The starting design is an antibody Fv that sits on a mostly helical face of its target, a bacterial DUF86 domain-containing protein. All structures and binding effects described here are computed, not measured.

Target sequence: MQLEEKTLLHDVLIAAERIKSFTHGKDFPTYQIDDMLRAAVERQLEIIGEALNQLSRTNPDLAGRITEYQRIIAFRNILIHGYAQVDNRLVWSVVNDKLPILLVEVRRLLEE

Starting design: VH: QVQLQESGPGLVKPSETLSLTCTVSGFSVSDAAWHWVRQAPGKGLEWLGVILADFPSPYNTPFTSRLTISVDTSKNQFSLKLSSVTAADTAVYYCARAEDGNLLHWGQGTLVTVSS VL: EIVLTQSPDFQSVTPKEKVTITCRASQSVHNFLHWYQQKPDQSPKLLIKHATTLESGIPSRFSGSGSGTDFTLTINSLEAEDAATYYCQQYFSEPDTFGQGTKLEIK

Computed backbone of the complex, before any changes:
């Protein structure tokens, strides 16, 4: 694994760990009313999607080892447009259902 | 233009499985939250559940043991299966696309009758 | 779950009148409340999102107000085509719930 690819995976790991920290002990109603929390989570998901997008262009086989990476990149495109109404339930589902899998997979890849 | 169309059998026998499909055009099923809502004859709207692109999804609590919502990205469709139906499940079934929790695009609805 | 109670259940109305429909939530939903119109044998149609925001293409005679637990849909000069059933819906807490509906008929 090249240094640039390790850096991209590390960026994903850090952003995902930040989201886990920001959302610890919170529920969906709390997420919905907390504008700062929503903005922080959305920004970290954008970082994850951009890092995966760059990884997929330089090493598609390595990116392909991340579960549903193409969908994570597509989700980043929705977030980047900023003016579109982002579905809070969709963001919350990504955080609770996909993020734990991403953390495990990225940690494993970085240990190889 | 986003369009949704429900399809499936209009008559289902008690204890069997109700199965419906929503065909989506003008939008990718992978890029939105998709809901099922039903309306018993002469009654109000009842939310059944949502699928969030192709992520696992919450369902309305009374249906958690009987309801499955799924996505077929190759056909740009999402589907409903409701097992062990009774006459109480007779309703018009709607599929809908959500935008930040509001149901902006609706299918025309399909009546499903549960009868012997 | 959050119960939404609409008032009235039914109202017979005359064209040009101002009509007010209320929706009361069993607990605060902040502004995560939407209004729908359903005409006979048709799908519901989104009117108002987030309590106060008029959906694109909806006539300006419709307006929404309120936050927290008490919400109002207003039709400022009723037209015959507004005869329908109106529903509120909350998206604040799962499960999503609808009010029981308010049916408006033309006298």
């Amino acid at each position: 694994m090249q240094l640039e690819e390790k850096t991209l995976l590390h960026d994903v790991l850090i952003a995902a760990e930040r989201i886990k920290s920001f959302t610890h002990g919170k529920d969906f109603p709390t997420y919905q009313i907390d504008d700062m929390l929503r903005a922080a989570v959305e920004r970290q998901l954008e970082i994850i999607g951009e890092a995966l997008n760059q990884l997929s262009r330089t090493n598609p086989d390595l990116a392909g080892r991340i579960t549903e990476y193409q969908r994570i990149i597509a989700f980043r495109n929705i977030l980047i447009h900023g003016y579109a109404q982002v579905d809070n339930r969709l963001v919350w589902s990504v955080v609770n259902d996909k993020l734990p899998i991403l953390l495990v997979e990225v940690r494993r890849l970085l240990e190889e | 233009q986003v369009q949704l169309q429900e399809s499936g059998p209009g008559l289902v026998k008690p204890s069997e499985t109700l199965s419906l499909t929503c065909t989506v055009s003008g939008f990718s099923v992978s890029d939105a939250a998709w809901h099922w809502v039903r309306q018993a004859p002469g009654k109000g709207l009842e939310w059944l559940g949502v699928i969030l692109a192709d992520f696992p999804s919450p369902y309305n609590t009374p249906f958690t043991s009987r309801l499955t919502i799924s996505v077929d990205t190759s056909k740009n469709q999402f589907s409903l299966k409701l097992s062990s139906v009774t006459a109480a499940d007779t309703a018009v079934y709607y599929c809908a696309r959500a935008e930040d929790g509001n149901l902006l695009h609706w299918g025309q609805g399909t009546l499903v009758t549960v009868s012997s | 779950e959050i119960v939404l109670t609409q008032s009235p259940d039914f109202q017979s109305v005359t064209p040009k009148e101002k009509v007010t429909i209320t929706c009361r939530a069993s607990q605060s939903v902040h502004n995560f409340l939407h209004w729908y119109q359903q005409k006979p044998d048709q799908s519901p149609k989104l009117l108002i999102k987030h309590a106060t925001t008029l959906e694109s293409g909806i006539p300006s005679r419709f307006s929404g107000s309120g936050s927290g637990t008490d919400f109002t849909l207003t039709i400022n000069s009723l037209e015959a085509e507004d005869a329908a059933t109106y529903y509120c819906q909350q998206y604040f807490s799962e499960p999503d719930t609808f009010g029981q509906g308010t049916k408006l008929e033309i006298k």

Numbering runs sequentially along each chain. Light-chain Glu94 and Asp96 form salt bridges with target Arg89, while light-chain Tyr91 and Phe92 cover the patch around target Gln32. Heavy-chain Leu52 and Phe55 rest against target Leu90. Heavy-chain Asp54 and Asp100 lie near like charges, target Glu68 and Asp87 respectively. This design is the first baseline, and any variant that improves on the baseline replaces it.

## Variant 1

How does predicted affinity change with light-chain Glu94Gln?

Result: It falls, so the baseline stays. Glutamine cannot keep glutamate's salt bridge to target Arg89, which may explain the loss, although the variant's pose is too uncertain to read.

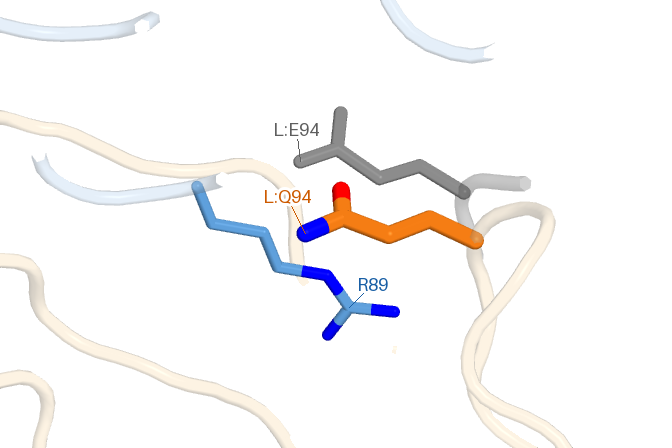
Light-chain Glu94Gln beside target Arg89, with the old side chain gray, the new one orange and the target blue. Each close-up shows one of several predicted models, with close polar atoms joined by dashes; a bond that most other predictions lack is treated as absent in the text.

## Variant 2

Does heavy-chain Gly101Gln weaken binding?

Result: No, it is predicted to strengthen it, and the replacement is kept. Glycine only grazes target Asp87. Glutamine reaches from CDR-H3 to lie against target Asn88 and hydrogen-bond to Gln32 and the Arg89 backbone. These gains apparently outweigh light-chain Tyr91's lost packing against target Gln32.

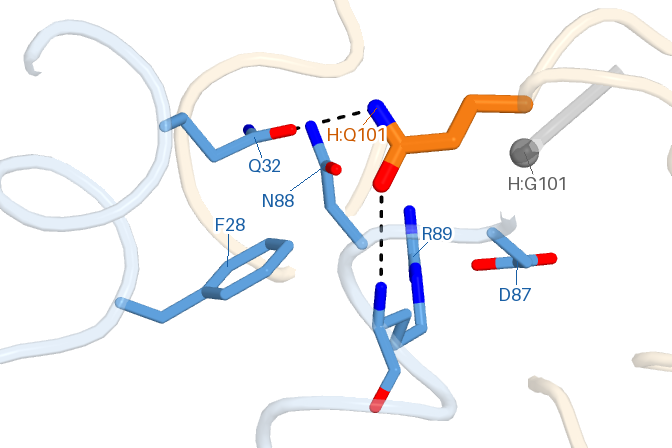
Heavy-chain Gly101Gln with target Gln32, Asn88 and Arg89.

## Variant 3

Does light-chain Phe92Leu raise predicted binding?

Result: It does, and this becomes the baseline. In CDR-L3, leucine keeps the contact with target Pro29 and the backbone hydrogen bond to Gln32, but gives up Ile33. The smaller side chain may fit more easily; no new contact explains the gain.

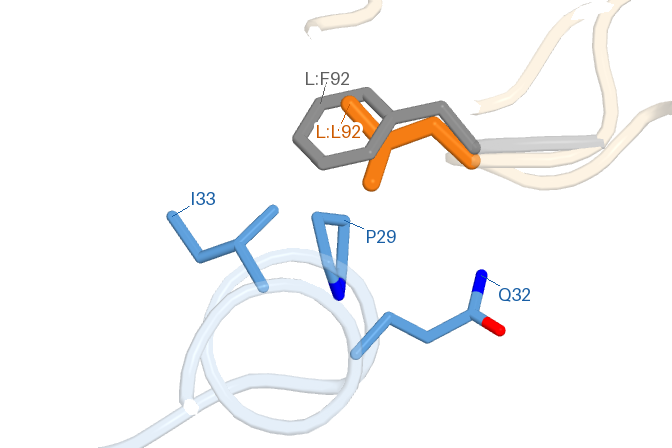
Light-chain Phe92Leu with target Pro29, Gln32 and Ile33.

## Variant 4

Is binding gained or reduced with heavy-chain Ser30Thr?

Result: Neither; the prediction is about the same, and serine stays. This CDR-H1 serine only brushes target Arg71, and threonine makes no lasting contact.

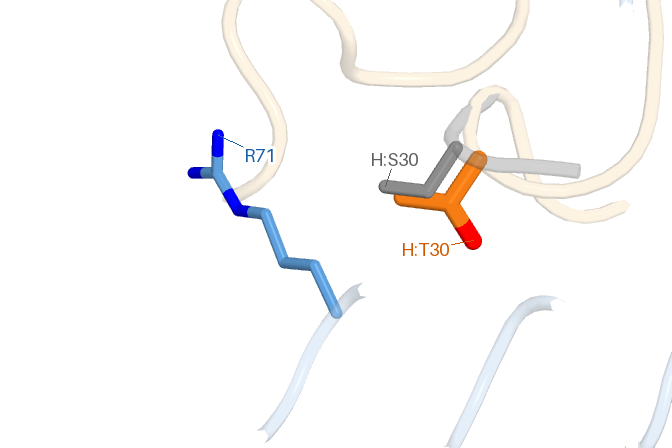
Heavy-chain Ser30Thr with target Arg71.

## Variant 5

After heavy-chain Asp31Val, how well is the antibody expected to bind?

Result: Probably about as well as before, so the baseline stands. Aspartate has no stable partner, while valine gains a hydrophobic contact with target Ile78 that seems to add little.

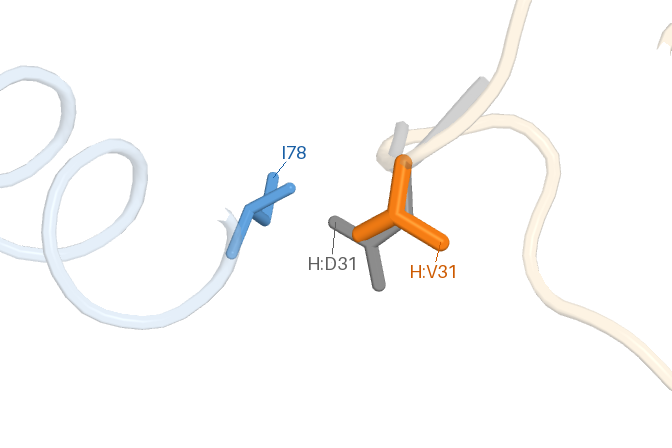
Heavy-chain Asp31Val with target Ile78.

## Variant 6

What happens to predicted affinity with light-chain Leu92Trp?

Result: It falls sharply, and leucine stays. Leucine sits against target Pro29 and bonds to Gln32 through its backbone, whereas tryptophan yields no reliable pose. Excess bulk is a plausible cause, consistent with leucine outperforming phenylalanine.

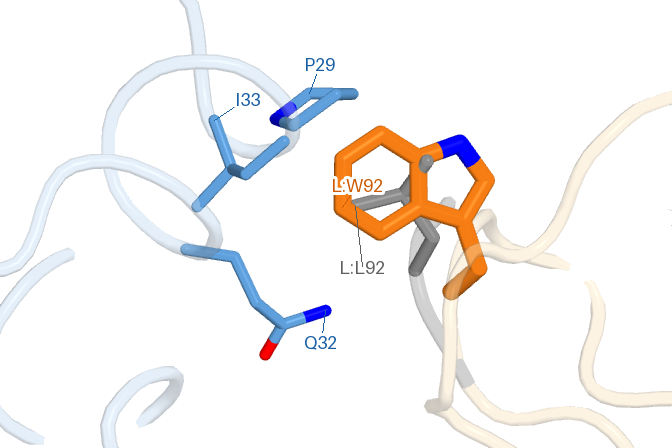
Light-chain Leu92Trp with target Pro29, Gln32 and Ile33.

## Variant 7

Does heavy-chain Leu52Asp weaken predicted binding?

Result: Yes, greatly, and it is discarded. This CDR-H2 leucine lies against target Arg89 and Leu90. Aspartate keeps only Leu90, and the pose shifts. Despite the nearby arginine, the spot appears to need nonpolar packing more than negative charge.

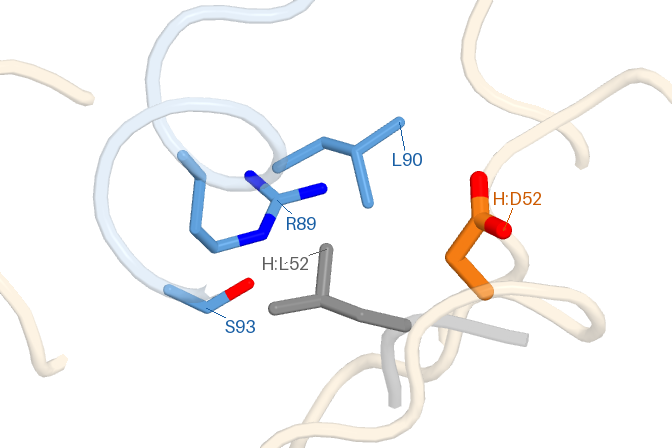
Heavy-chain Leu52Asp with target Arg89, Leu90 and Ser93.

## Variant 8

Does heavy-chain Asp54Lys raise binding?

Result: It doesn't; predicted binding is flat, and aspartate stays. In this baseline, aspartate forms a salt bridge with target Arg71. Lysine trades that for contact with target Ile78 and Leu90, while heavy-chain Tyr59 meets target Ser93. The changes may cancel.

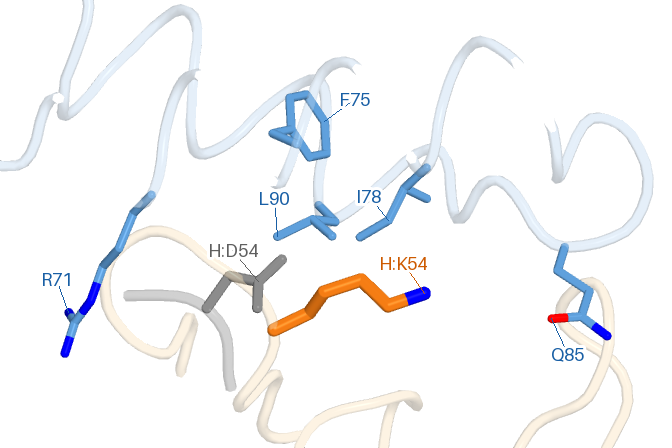
Heavy-chain Asp54Lys with target Arg71, Ile78 and Leu90.

## Variant 9

Is predicted binding gained or reduced with heavy-chain Asp100Gly?

Result: Gained, and glycine joins the baseline. Both residues merely skim the target loop around Gln85 and Val86, so direct contacts explain little. Removing a negative charge near target Asp87, or letting CDR-H3 flex, may help.

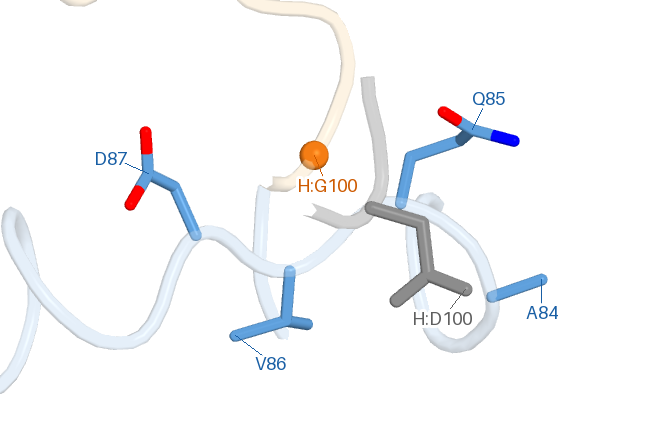
Heavy-chain Asp100Gly with target Gln85, Val86 and Asp87.

## Variant 10

After heavy-chain Asp54Asn + Pro56Ala, how well is the antibody expected to bind?

Result: Probably better than before, and both are carried forward. Asparagine exchanges the salt bridge to target Arg71 for a backbone hydrogen bond and touches target Leu90. Alanine, which has the backbone NH that proline lacks, replaces glancing contacts with a backbone hydrogen bond to target Glu68. Heavy-chain Phe55 leaves target Leu90 and gains Glu68 and Arg71, while heavy-chain Val50 meets target Arg89. Neither replacement can take the credit alone.

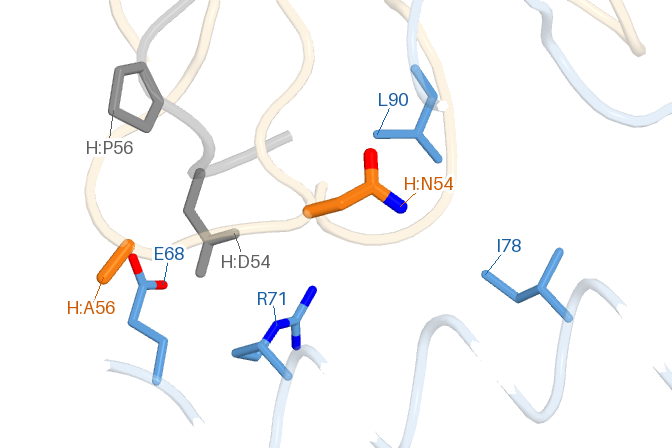
Heavy-chain Asp54Asn + Pro56Ala with target Glu68, Arg71 and Leu90, the old binder overlaid on the new pose.

## Variant 11

How does predicted affinity respond to light-chain Asp96Gly?

Result: It drops steeply, so aspartate stays. Glycine loses the salt bridge to target Arg89, the pose shifts, and heavy-chain Asn54 lets go of target Arg71 and Leu90. New contacts elsewhere fail to compensate, suggesting that the bridge helps position the whole antibody.

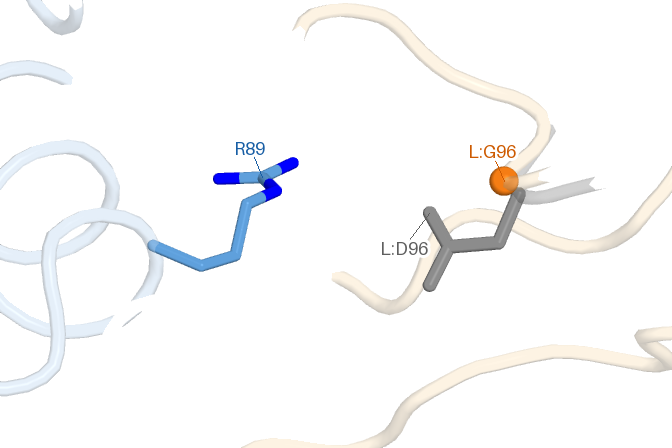
Light-chain Asp96Gly with target Arg89.

## Variant 12

Does heavy-chain Ser57Trp weaken predicted binding?

Result: Yes, it does, and the baseline holds. Serine's backbone hydrogen-bonds to target Lys98. Tryptophan instead lies against target Phe28, Arg89 and Trp92 in a shifted pose. Heavy-chain Asn54 and Phe55 lose contacts, which probably costs more than the large ring gains.

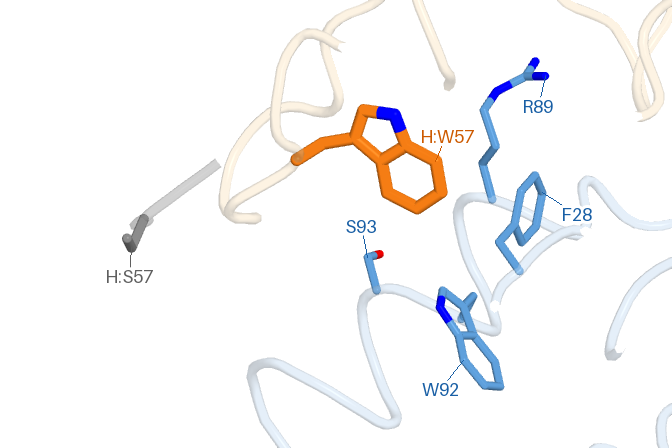
Heavy-chain Ser57Trp with target Phe28, Arg89 and Trp92, the old binder overlaid on the new pose.

## Variant 13

Does heavy-chain Gly100Val + Gln101His raise predicted binding?

Result: It doesn't; it lowers it greatly, and neither is kept. Valine presses against target Gln85 and Val86, where glycine makes little contact. Histidine hydrogen-bonds to target Asp87 but loses glutamine's bonds to Gln32 and the Asn88 side chain. Either the added bulk or the lost bonds could be responsible.

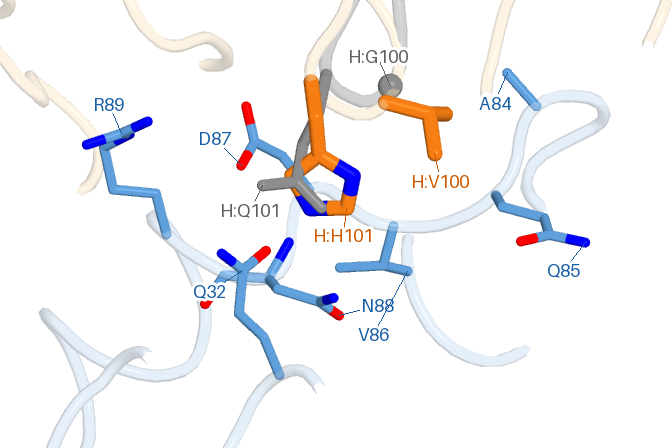
Heavy-chain Gly100Val + Gln101His with target Gln32, Gln85, Asp87 and Asn88.

## Variant 14

Is predicted binding gained or reduced with light-chain Tyr91His?

Result: Much reduced, so tyrosine stays. Histidine keeps the backbone bond to target Gln32 and adds a hydrogen bond to Arg89, so local contacts don't explain the fall. It may reflect packing lost farther away, at heavy-chain Asn54 and Phe55.

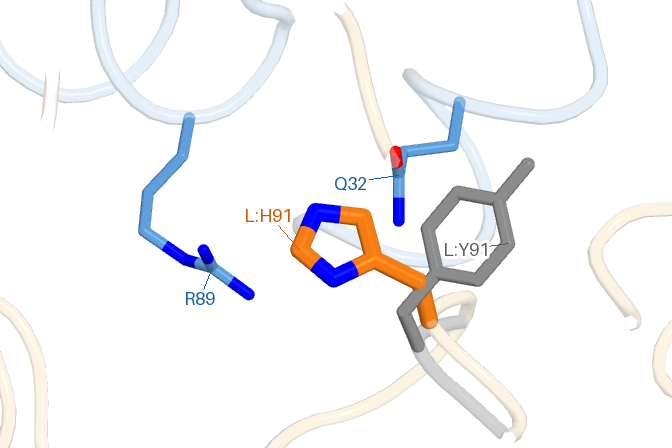
Light-chain Tyr91His with target Gln32 and Arg89.

## Variant 15

After heavy-chain Asn54Asp + light-chain Leu92Phe, how well is the antibody expected to bind?

Result: Probably far less well than before, and both reversions are dropped. Phenylalanine regains target Ile33, but aspartate loses asparagine's hold on target Arg71 and Leu90. The backbone bonds of heavy-chain Ala56 and Ser57 to the target also vanish. CDR-H2 seems to loosen, though the two effects cannot be separated.

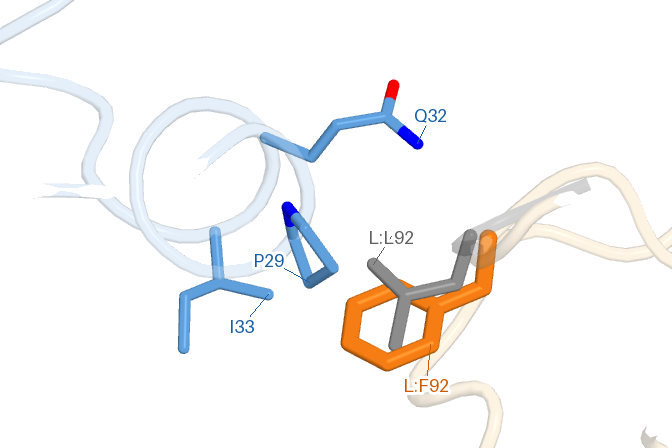
Light-chain Leu92Phe with target Pro29, Gln32 and Ile33.

## Variant 16

How does predicted affinity change with heavy-chain Tyr59Asp + light-chain Glu94Asp?

Result: It falls, leaving the baseline unchanged. Removing tyrosine loses its contacts with target Arg89 and Ser93. The shorter light-chain acid keeps its salt bridge to Arg89 but no longer packs against it. Thinner packing around that arginine, from either replacement, may be the cause.

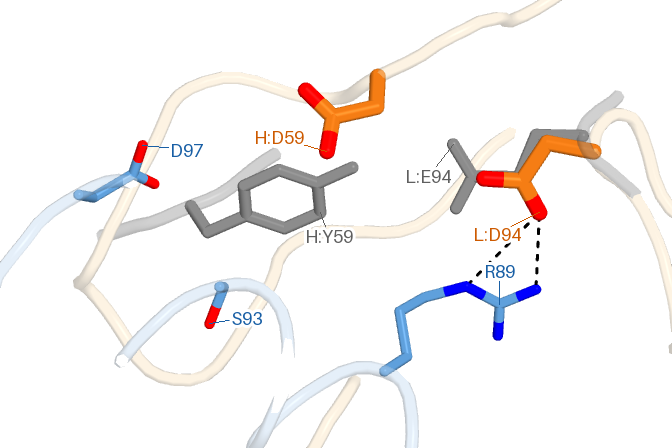
Heavy-chain Tyr59Asp + light-chain Glu94Asp with target Arg89, Ser93 and Asp97.

## Variant 17

Does heavy-chain Ser57Lys weaken binding?

Result: Yes, it is predicted to, and serine stays. Lysine reaches target Asp97, but the backbone bond to target Lys98 disappears, as does heavy-chain Ala56's bond to target Glu68. As with tryptophan, a larger side chain seems to unsettle the loop.

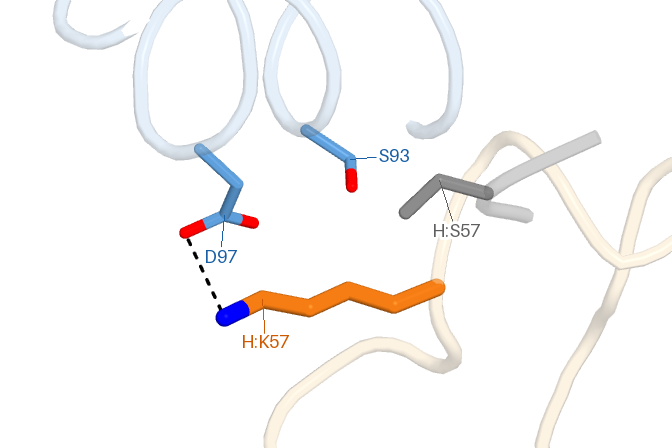
Heavy-chain Ser57Lys with target Ser93 and Asp97, the old binder overlaid on the new pose.

## Variant 18

Does heavy-chain Glu99Thr raise binding?

Result: It doesn't; predicted binding is flat, and glutamate stays. Glutamate rests against target Gln85, whereas threonine just grazes target Ala84, suggesting that the Gln85 contact contributes little.

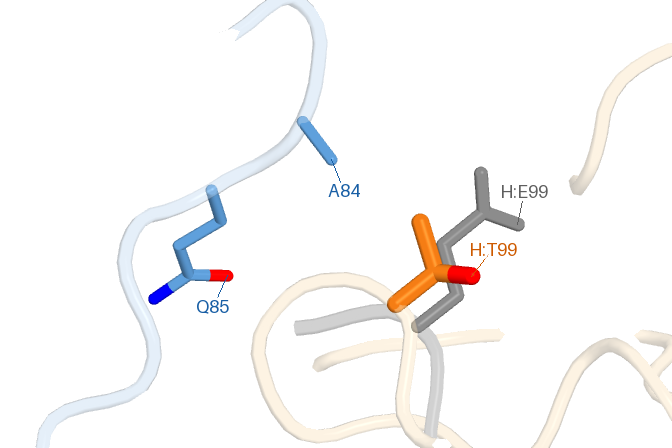
Heavy-chain Glu99Thr with target Ala84 and Gln85.

## Which design is best overall?

Variant 10, which is predicted to bind far better than the start, with a confidently modelled interface. It carries heavy-chain Asp54Asn + Pro56Ala + Asp100Gly + Gly101Gln and light-chain Phe92Leu.

Final design: VH: QVQLQESGPGLVKPSETLSLTCTVSGFSVSDAAWHWVRQAPGKGLEWLGVILANFASPYNTPFTSRLTISVDTSKNQFSLKLSSVTAADTAVYYCARAEGQNLLHWGQGTLVTVSS VL: EIVLTQSPDFQSVTPKEKVTITCRASQSVHNFLHWYQQKPDQSPKLLIKHATTLESGIPSRFSGSGSGTDFTLTINSLEAEDAATYYCQQYLSEPDTFGQGTKLEIK

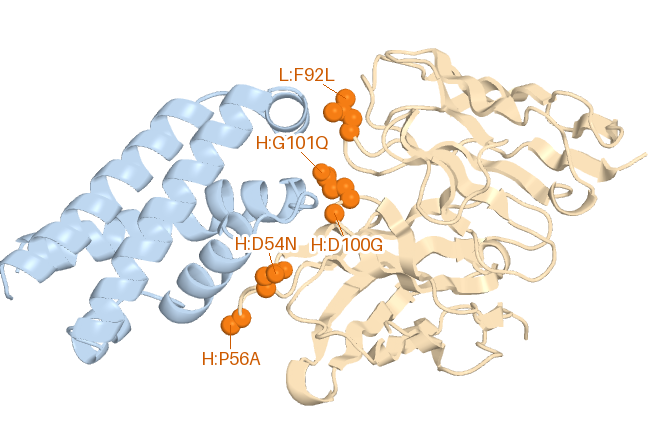
The final complex, with the target pale blue, the binder pale orange and the changed side chains as orange spheres.

## What does this target want from a binder?

The predictions favor surrounding target Arg89 with both charge and packing: acids at light-chain 94 and 96, leucine at heavy-chain 52 and probably tyrosine at heavy-chain 59. Around target Gln32, they favor a hydrogen-bonding glutamine at heavy-chain 101, tyrosine at light-chain 91 and a medium-sized leucine at light-chain 92. Glycine suits heavy-chain 100, beside the target's loop. Heavy-chain Asn54, Ala56 and Ser57 supply backbone bonds to target Arg71, Glu68 and Lys98, flanking the well-packed ring of heavy-chain Phe55.

The predictions argue against removing either salt bridge to target Arg89, placing an acid at heavy-chain 52, or adding bulk at heavy-chain 57 or light-chain 92. A new contact appears to be a poor trade when it disturbs those that CDR-H2 already makes.